Biochemist: The target is a putative restriction endonuclease domain-containing protein from Cyanophyceae: MITIAKWSVEDYHKIIETGILNDRPVELLEGTIIEMSPESPLHRKKCDAVADYLRDKLKGYAKVYEAHPITLSTSEPEPNIAIVRLPVSLYDNHHPYPEDIYWLIEISDKTLTKDLQQKRLIYAQAGIKEYWVIDVEKRELKVFKNLLNRNYQQEETYTKWTI

The starting design is an 88-residue minibinder: MTEEELIAAYRQPYRRALRALRRIDRAIERHGVPDPEELISAAMLKMMEALQSGSREDLEGEYEELVEEIERGEGERARRRLLLWRRR

Co-folded model of the target and the binder:
């Protein structure tokens, strides 16, 4: 019988404070420390483009974080993009909580569908009101919104071809 | 299709709401209000709640009333009304 140790967010912060994970890209998902895959140049480019676009459109009204931790009750993920409320001094002593977050964006340049479905469930359970998945290969934007009883009630898919 | 084009397709309802929000911001710059960051933050929160819940509230009309109140020097009333409107 094998039991995987579950870490609280508090324990995870203590582990980070030791420095033992400094060179490893990790996040905490439902008590499990997960090492993130190396990022491709295409994925990085797409994240940069989306973040720059949103920073321009939301200047003065929201902060756009990239790969920045957010703190949930049993998880501390590092979503590709987090749109959070101002002022940024709110985050001097803690990462954004669900009540600080307008929406989250994950960008996929490969098939990571199981991981993205897991994150959708984690975000809904945590009370994140809106979640986007941008599929680079399919050129699609999926929007999950209208959170009720910890489930997204509305899922929309956008594609727009102009060329 | 670029990611910007995908976001723009989604953002059509947001575009009108953001334009109205920017009018509030400009009115604040010219006329002043008590605690302007709180007013902008409350307006931004209301916009996000309406768009995320699938609501079709008349955000543009409500924001236009706020702009008019600020331009008349009634910014404290505008702030109080918006905070009440945010639903308790």
């Amino acid at each position: 019988m094998i039991t995987i140790a579950k870490w609280s967010v508090e324990d995870y912060h203590k582990i980070i404070e030791t420095g033992i994970l400094n060179d490893r890209p990790v996040e905490l998902l439902e008590g499990t420390i997960i090492e993130m895959s190396p990022e491709s140049p295409l994925h990085r480019k797409k994240c940069d483009a989306v973040a720059d676009y949103l920073r321009d459109k939301l200047k003065g009204y929201a902060k756009v974080y990239e790969a920045h931790p957010i703190t949930l009750s049993t998880s501390e993920p590092e979503p590709n993009i987090a749109i959070v409320r101002l002022p940024v001094s709110l985050y001097d002593n803690h990462h954004p909580y669900p009540e600080d977050i307008y929406w989250l964006i994950e960008i996929s340049d490969k098939t990571l569908t199981k991981d993205l479905q897991q994150k959708r469930l984690i975000y809904a359970q945590a009370g994140i009101k809106e979640y986007w998945v941008i599929d680079v290969e399919k050129r699609e934007l999926k929007v999950f919104k209208n959170l009720l009883n910890r489930n997204y009630q509305q899922e929309e898919t956008y594609t727009k071809w102009t060329i | 299709m670029t990611e910007e084009e995908l976001i723009a397709a989604y953002r059509q309802p947001y575009r009108r709401a953001l334009r109205a929000l920017r009018r509030i911001d400009r009115a604040i710059e010219r006329h002043g209000v008590p605690d302007p960051e709180e007013l902008i933050s409350a307006a931004m929160l209301k916009m996000m709640e309406a768009l995320q819940s699938g609501s079709r509230e008349d955000l543009e009309g409500e924001y236009e009333e706020l702009v008019e109140e600020i331009e008349r020097g009634e910014g404290e009333r505008a702030r109080r009304r918006l905070l009440l409107w945010r639903r308790r």

How does it sit?

Structural biologist: Its first helix lies across a target helix bearing Lys46, Tyr53 and Lys57, and strands bearing Glu130 and Trp132. Its second helix meets target Tyr61, Tyr102 and Glu130. These structures, and every verdict on whether binding rises, falls or holds, are computed rather than measured.

Biochemist: What does the binder replacement Glu3Arg mean for binding?

Structural biologist: Greatly reduced binding is predicted. Binder Glu3 forms a salt bridge with target Lys46 and rests against Val50 and Ile134. The mutant cannot be placed reliably, plausibly because arginine turns that attraction into repulsion.

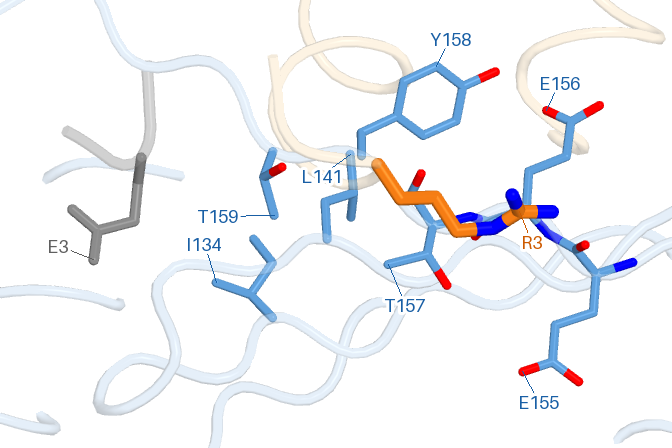
Glu3Arg overlaid on the parent's pose near target Ile134, Leu141 and Tyr158, with the old side chain gray, the new one orange and target residues blue. The close-ups each come from a single predicted structure, whose polar contacts are dashed; the text counts only contacts that most of the models share.

Biochemist: Is Met48Phe/Gln52Pro harmful or helpful?

Structural biologist: Very harmful, as modelled. Binder Met48 lies against target Tyr102 and Trp103, while Gln52 hydrogen-bonds to target Glu130 and the backbones of Tyr102 and Asn146. No dependable pose emerges. Proline may disrupt those bonds and the helix, but this pair cannot apportion blame.

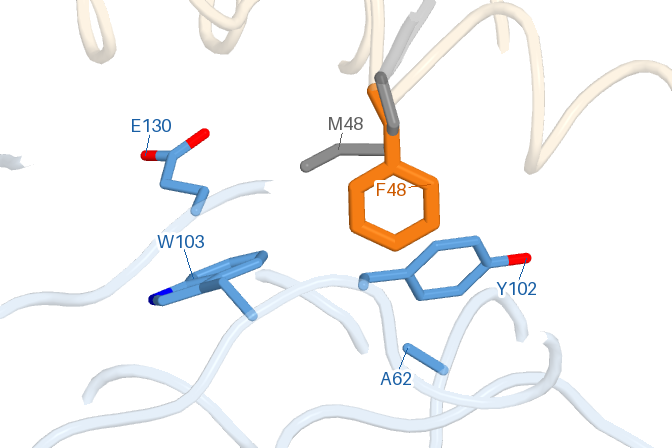
Met48Phe overlaid on the parent's pose, beside target Tyr102 and Trp103.

Biochemist: Is binding lost with Pro36Arg?

Structural biologist: No, a large gain is predicted, and this becomes the parent. Binder Pro36 has no steady target contact, and arginine only grazes target Gly60. Elsewhere, binder Arg11 gains target Trp103 and Trp132, and binder Met44 gains target Tyr61. Removing proline may settle the second helix; the direct contact explains little.

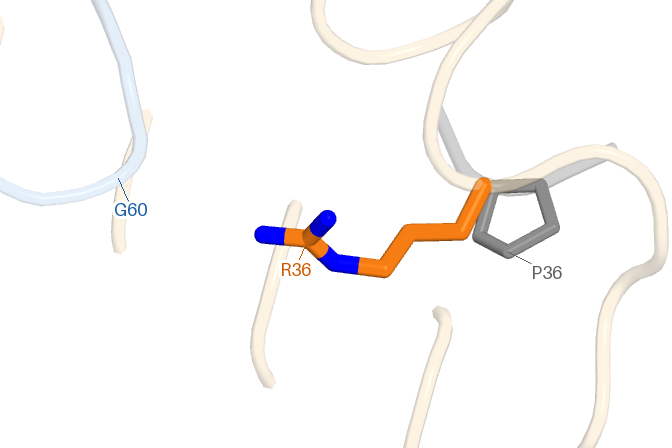
Pro36Arg beside target Gly60.

Biochemist: Sum up the effect of Ala9Arg/Gln52Glu.

Structural biologist: Much weaker predicted binding. Binder Ala9 touches target Ile163 in the parent, but the mutant has no trustworthy placement. Glutamate at 52 lacks glutamine's side-chain hydrogen-bond donor and would face negatively charged target Glu130, a plausible cause that isn't isolated here.

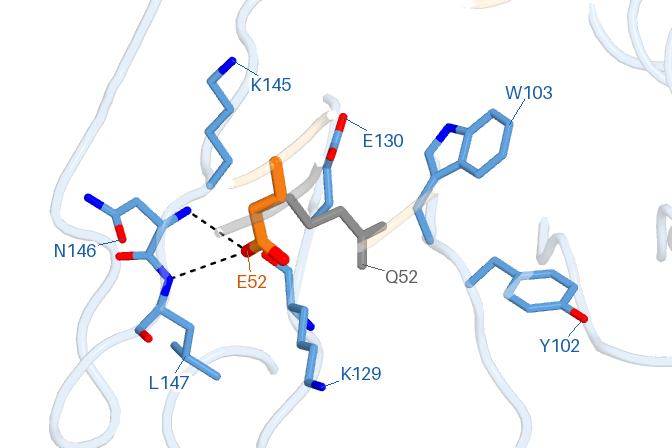
Gln52Glu among target Tyr102, Glu130 and Asn146.

Biochemist: Does Leu6Tyr/Tyr14His help or harm the complex?

Structural biologist: It is predicted to harm it. Binder Leu6 nestles among target Glu140, Leu141, Tyr158, Thr159 and Ile163; tyrosine instead contacts target Arg139 and bonds to its backbone. Histidine loses binder Tyr14's hydrogen bond to target Glu130, perhaps being too short. Either change could matter.

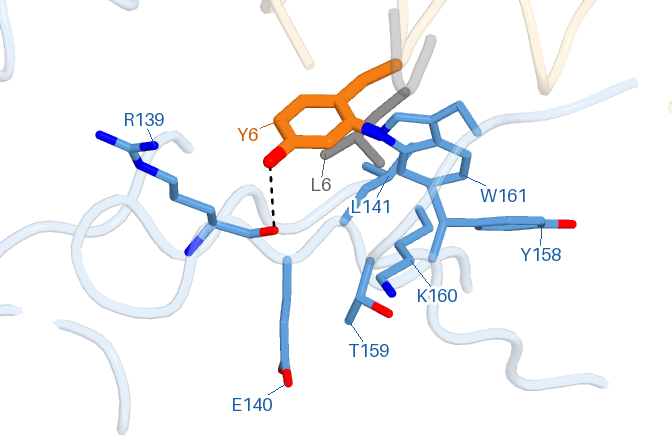
Leu6Tyr near target Arg139, Leu141 and Tyr158.

Biochemist: Does Glu4Tyr/Arg11Phe cost any binding?

Structural biologist: No, predicted binding improves, and both replacements enter the parent. Binder position 4 stays against target Tyr53. Where binder Arg11 meets target Trp103 and Trp132, phenylalanine meets Leu54, Lys57, Leu58 and Trp103. That largely nonpolar patch probably suits an aromatic ring, although the credit cannot be divided.

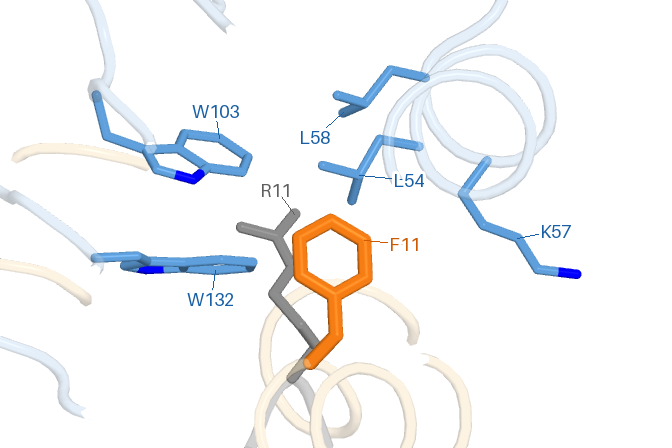
Arg11Phe among target Leu54, Lys57, Leu58, Trp103 and Trp132.

Biochemist: What is the consequence of Asp25Phe/Ile40Val?

Structural biologist: Sharply reduced binding in the model. Both positions still touch target Tyr61, but phenylalanine cannot make aspartate's hydrogen bond to it, and valine offers less surface than isoleucine. Binder Tyr10 also loses its bond to target Lys145. Any of these could contribute.

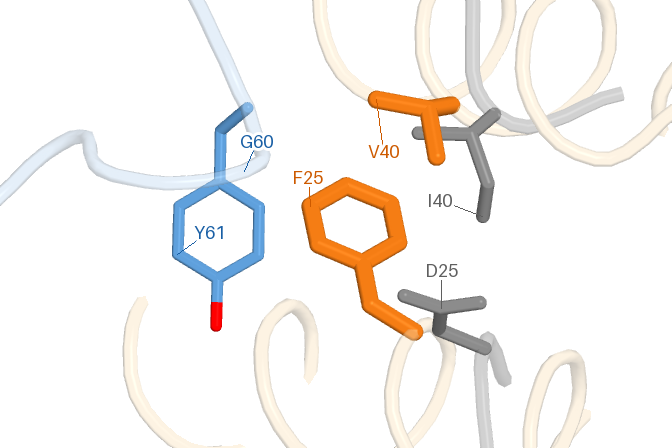
Asp25Phe/Ile40Val beside target Gly60 and Tyr61.

Biochemist: Is Ile7Lys/Tyr14Phe helpful or harmful?

Structural biologist: Strongly harmful, by prediction. Binder Ile7 fits against target Val50, Tyr53 and Trp132; lysine keeps only Tyr53, its charge presumably unwelcome there. Binder Phe14 contacts target Leu58 and Trp103 but has no hydroxyl for Glu130. The pose shifts, and the salt bridge to target Lys46 disappears.

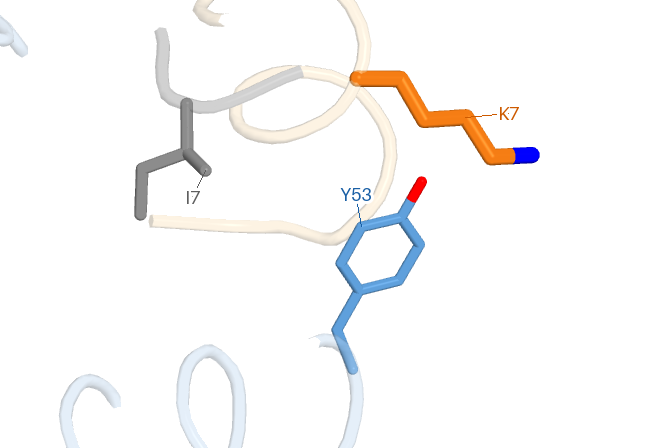
Ile7Lys near target Tyr53, with the parent overlaid on the new pose.

Biochemist: Is binding lost with Gln52Lys?

Structural biologist: Yes, computed binding declines steeply. Lysine merely leans on target Lys145, giving up the hydrogen bonds to target Tyr102, Glu130 and Asn146. As a lone replacement, it suggests that this network matters and that a positive charge cannot stand in for it.

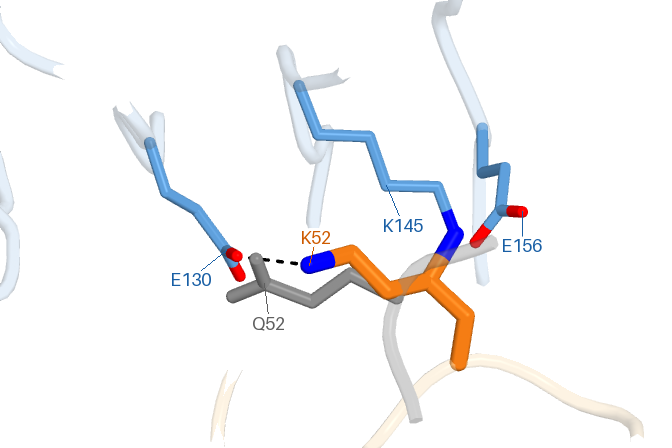
Gln52Lys near target Glu130 and Lys145, with the parent overlaid on the new pose.

Biochemist: How would you summarise Tyr4Val/Met48Phe?

Structural biologist: Predicted binding is essentially unaltered, so the parent stays. Binder Val4 keeps target Tyr53 and adds Ala49 and Val50, while binder Phe48 covers target Tyr102 and Trp103 as methionine does. That tolerance points toward proline as the problem in Met48Phe/Gln52Pro.

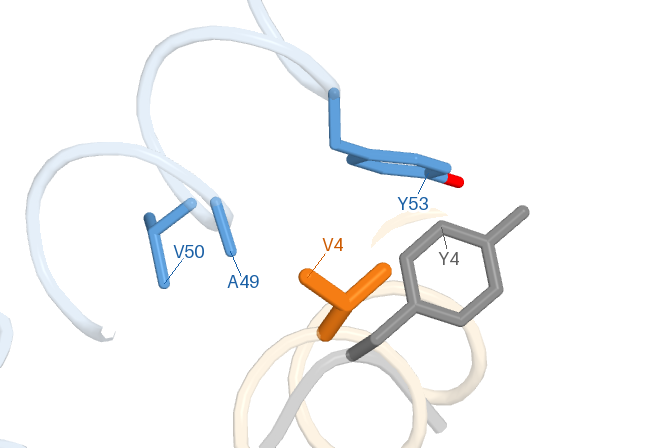
Tyr4Val beside target Ala49, Val50 and Tyr53.

Biochemist: Does Leu6Ala/Arg22Tyr harm or help?

Structural biologist: Neither; it is modelled as roughly neutral and isn't kept. Of leucine's target partners, alanine retains only Tyr158. Tyrosine loses binder Arg22's bond to the target Lys57 backbone and just brushes target Tyr61. The lost contacts seem dispensable, unless the replacements offset each other.

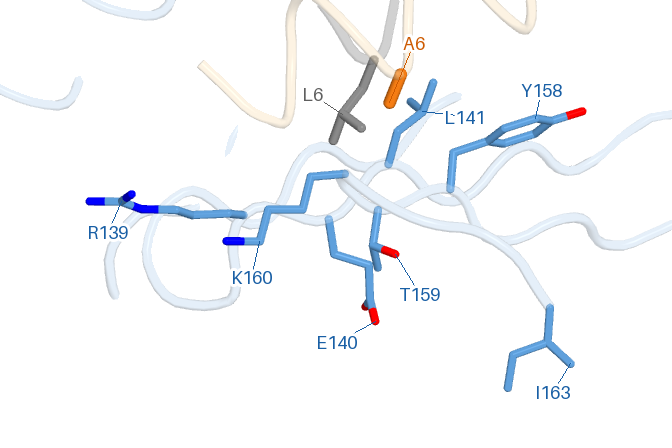
Leu6Ala near target Leu141, Tyr158 and Ile163.

Biochemist: Does binding fall with Gln52Pro alone?

Structural biologist: Yes, the predicted fall is large. Proline touches target Lys145 but makes none of glutamine's hydrogen bonds, consistent with its having neither a side-chain amide nor a backbone NH. Binder Met44 and Met48 also lose target Tyr61 and Tyr102, respectively.

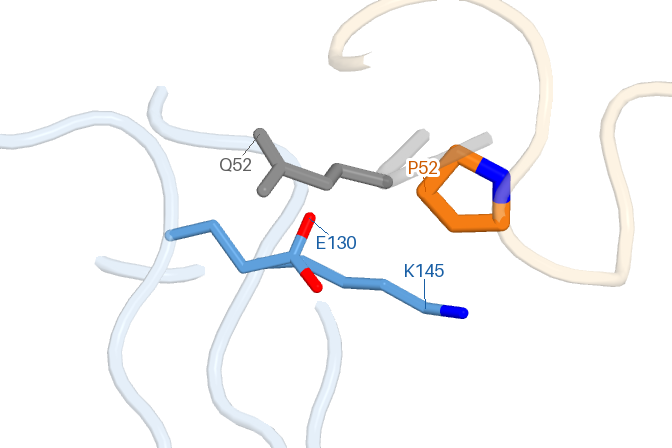
Gln52Pro near target Glu130 and Lys145, with the parent overlaid on the new pose.

Biochemist: What does Gln52Ala do to binding?

Structural biologist: It reduces predicted binding, though less than lysine or proline. Alanine loses the side-chain bonds to target Tyr102 and Glu130, but touches Lys129 and keeps the backbone bond with Asn146, which may explain the milder penalty.

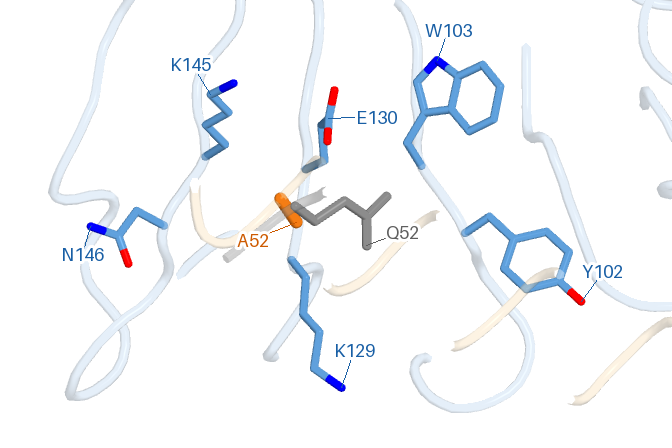
Gln52Ala among target Tyr102, Lys129, Glu130 and Asn146.

Biochemist: Is Tyr4Arg/Tyr14Phe good or bad for the complex?

Structural biologist: Bad, according to the prediction. Binder Arg4 still lies against target Tyr53, while binder Phe14 exchanges the bond to target Glu130 for contact with Leu58. Every mutant lacking binder Tyr14 fares worse, suggesting its hydroxyl matters, though each carries a second replacement.

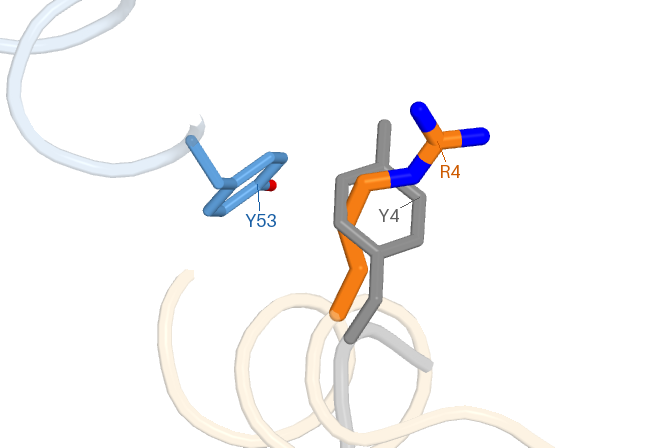
Tyr4Arg beside target Tyr53.

Biochemist: Is binding lost with Ala9Arg/Arg15Glu?

Structural biologist: No, a gain is predicted, and both are kept. Binder position 9 moves its contact from target Ile163 to Tyr158. Binder Arg15 puts a like charge near target Lys57, whereas glutamate forms a salt bridge with it. That reversal plausibly helps, though its share isn't isolated.

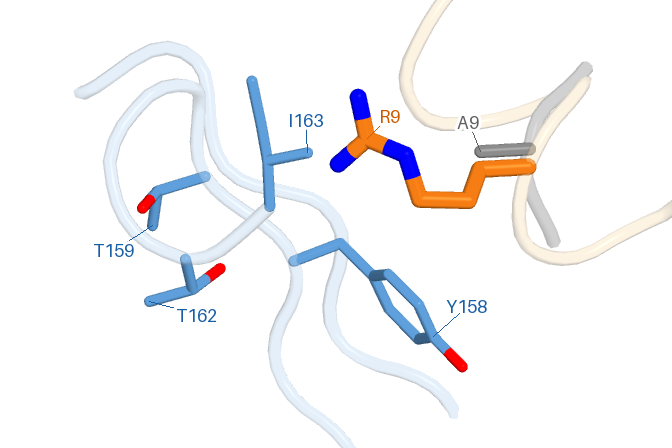
Ala9Arg near target Tyr158 and Ile163.

Biochemist: Which design is best overall?

Structural biologist: The one carrying Glu4Tyr/Ala9Arg/Arg11Phe/Arg15Glu/Pro36Arg, predicted to bind far better than the start, with a confidently modelled interface: MTEYELIARYFQPYERALRALRRIDRAIERHGVPDREELISAAMLKMMEALQSGSREDLEGEYEELVEEIERGEGERARRRLLLWRRR

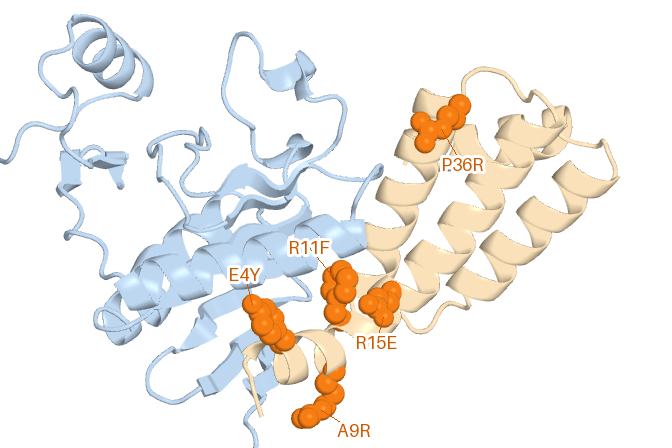
The final complex, with the target pale blue, the binder pale orange and side chains differing from the start as orange spheres.

Biochemist: What does this target want from a binder?

Structural biologist: The predictions favor hydrogen-bond donors around target Glu130: binder Gln52 most clearly, alongside Tyr10 and Tyr14. They favor nonpolar binder Ile7 and Phe11 against the patch around target Trp132, and acidic binder Glu3 and Glu15 opposite target Lys46 and Lys57. On the binder, Asp25 and Ile40 are best retained beside target Tyr61, and arginine is preferred to proline at 36. Binder positions 4, 6, 22 and 48 accept some variation, judging from paired replacements. Avoid positive charges facing those target lysines, a charge at binder position 7, and replacements that give up the hydrogen bonds of binder Tyr14 or Gln52.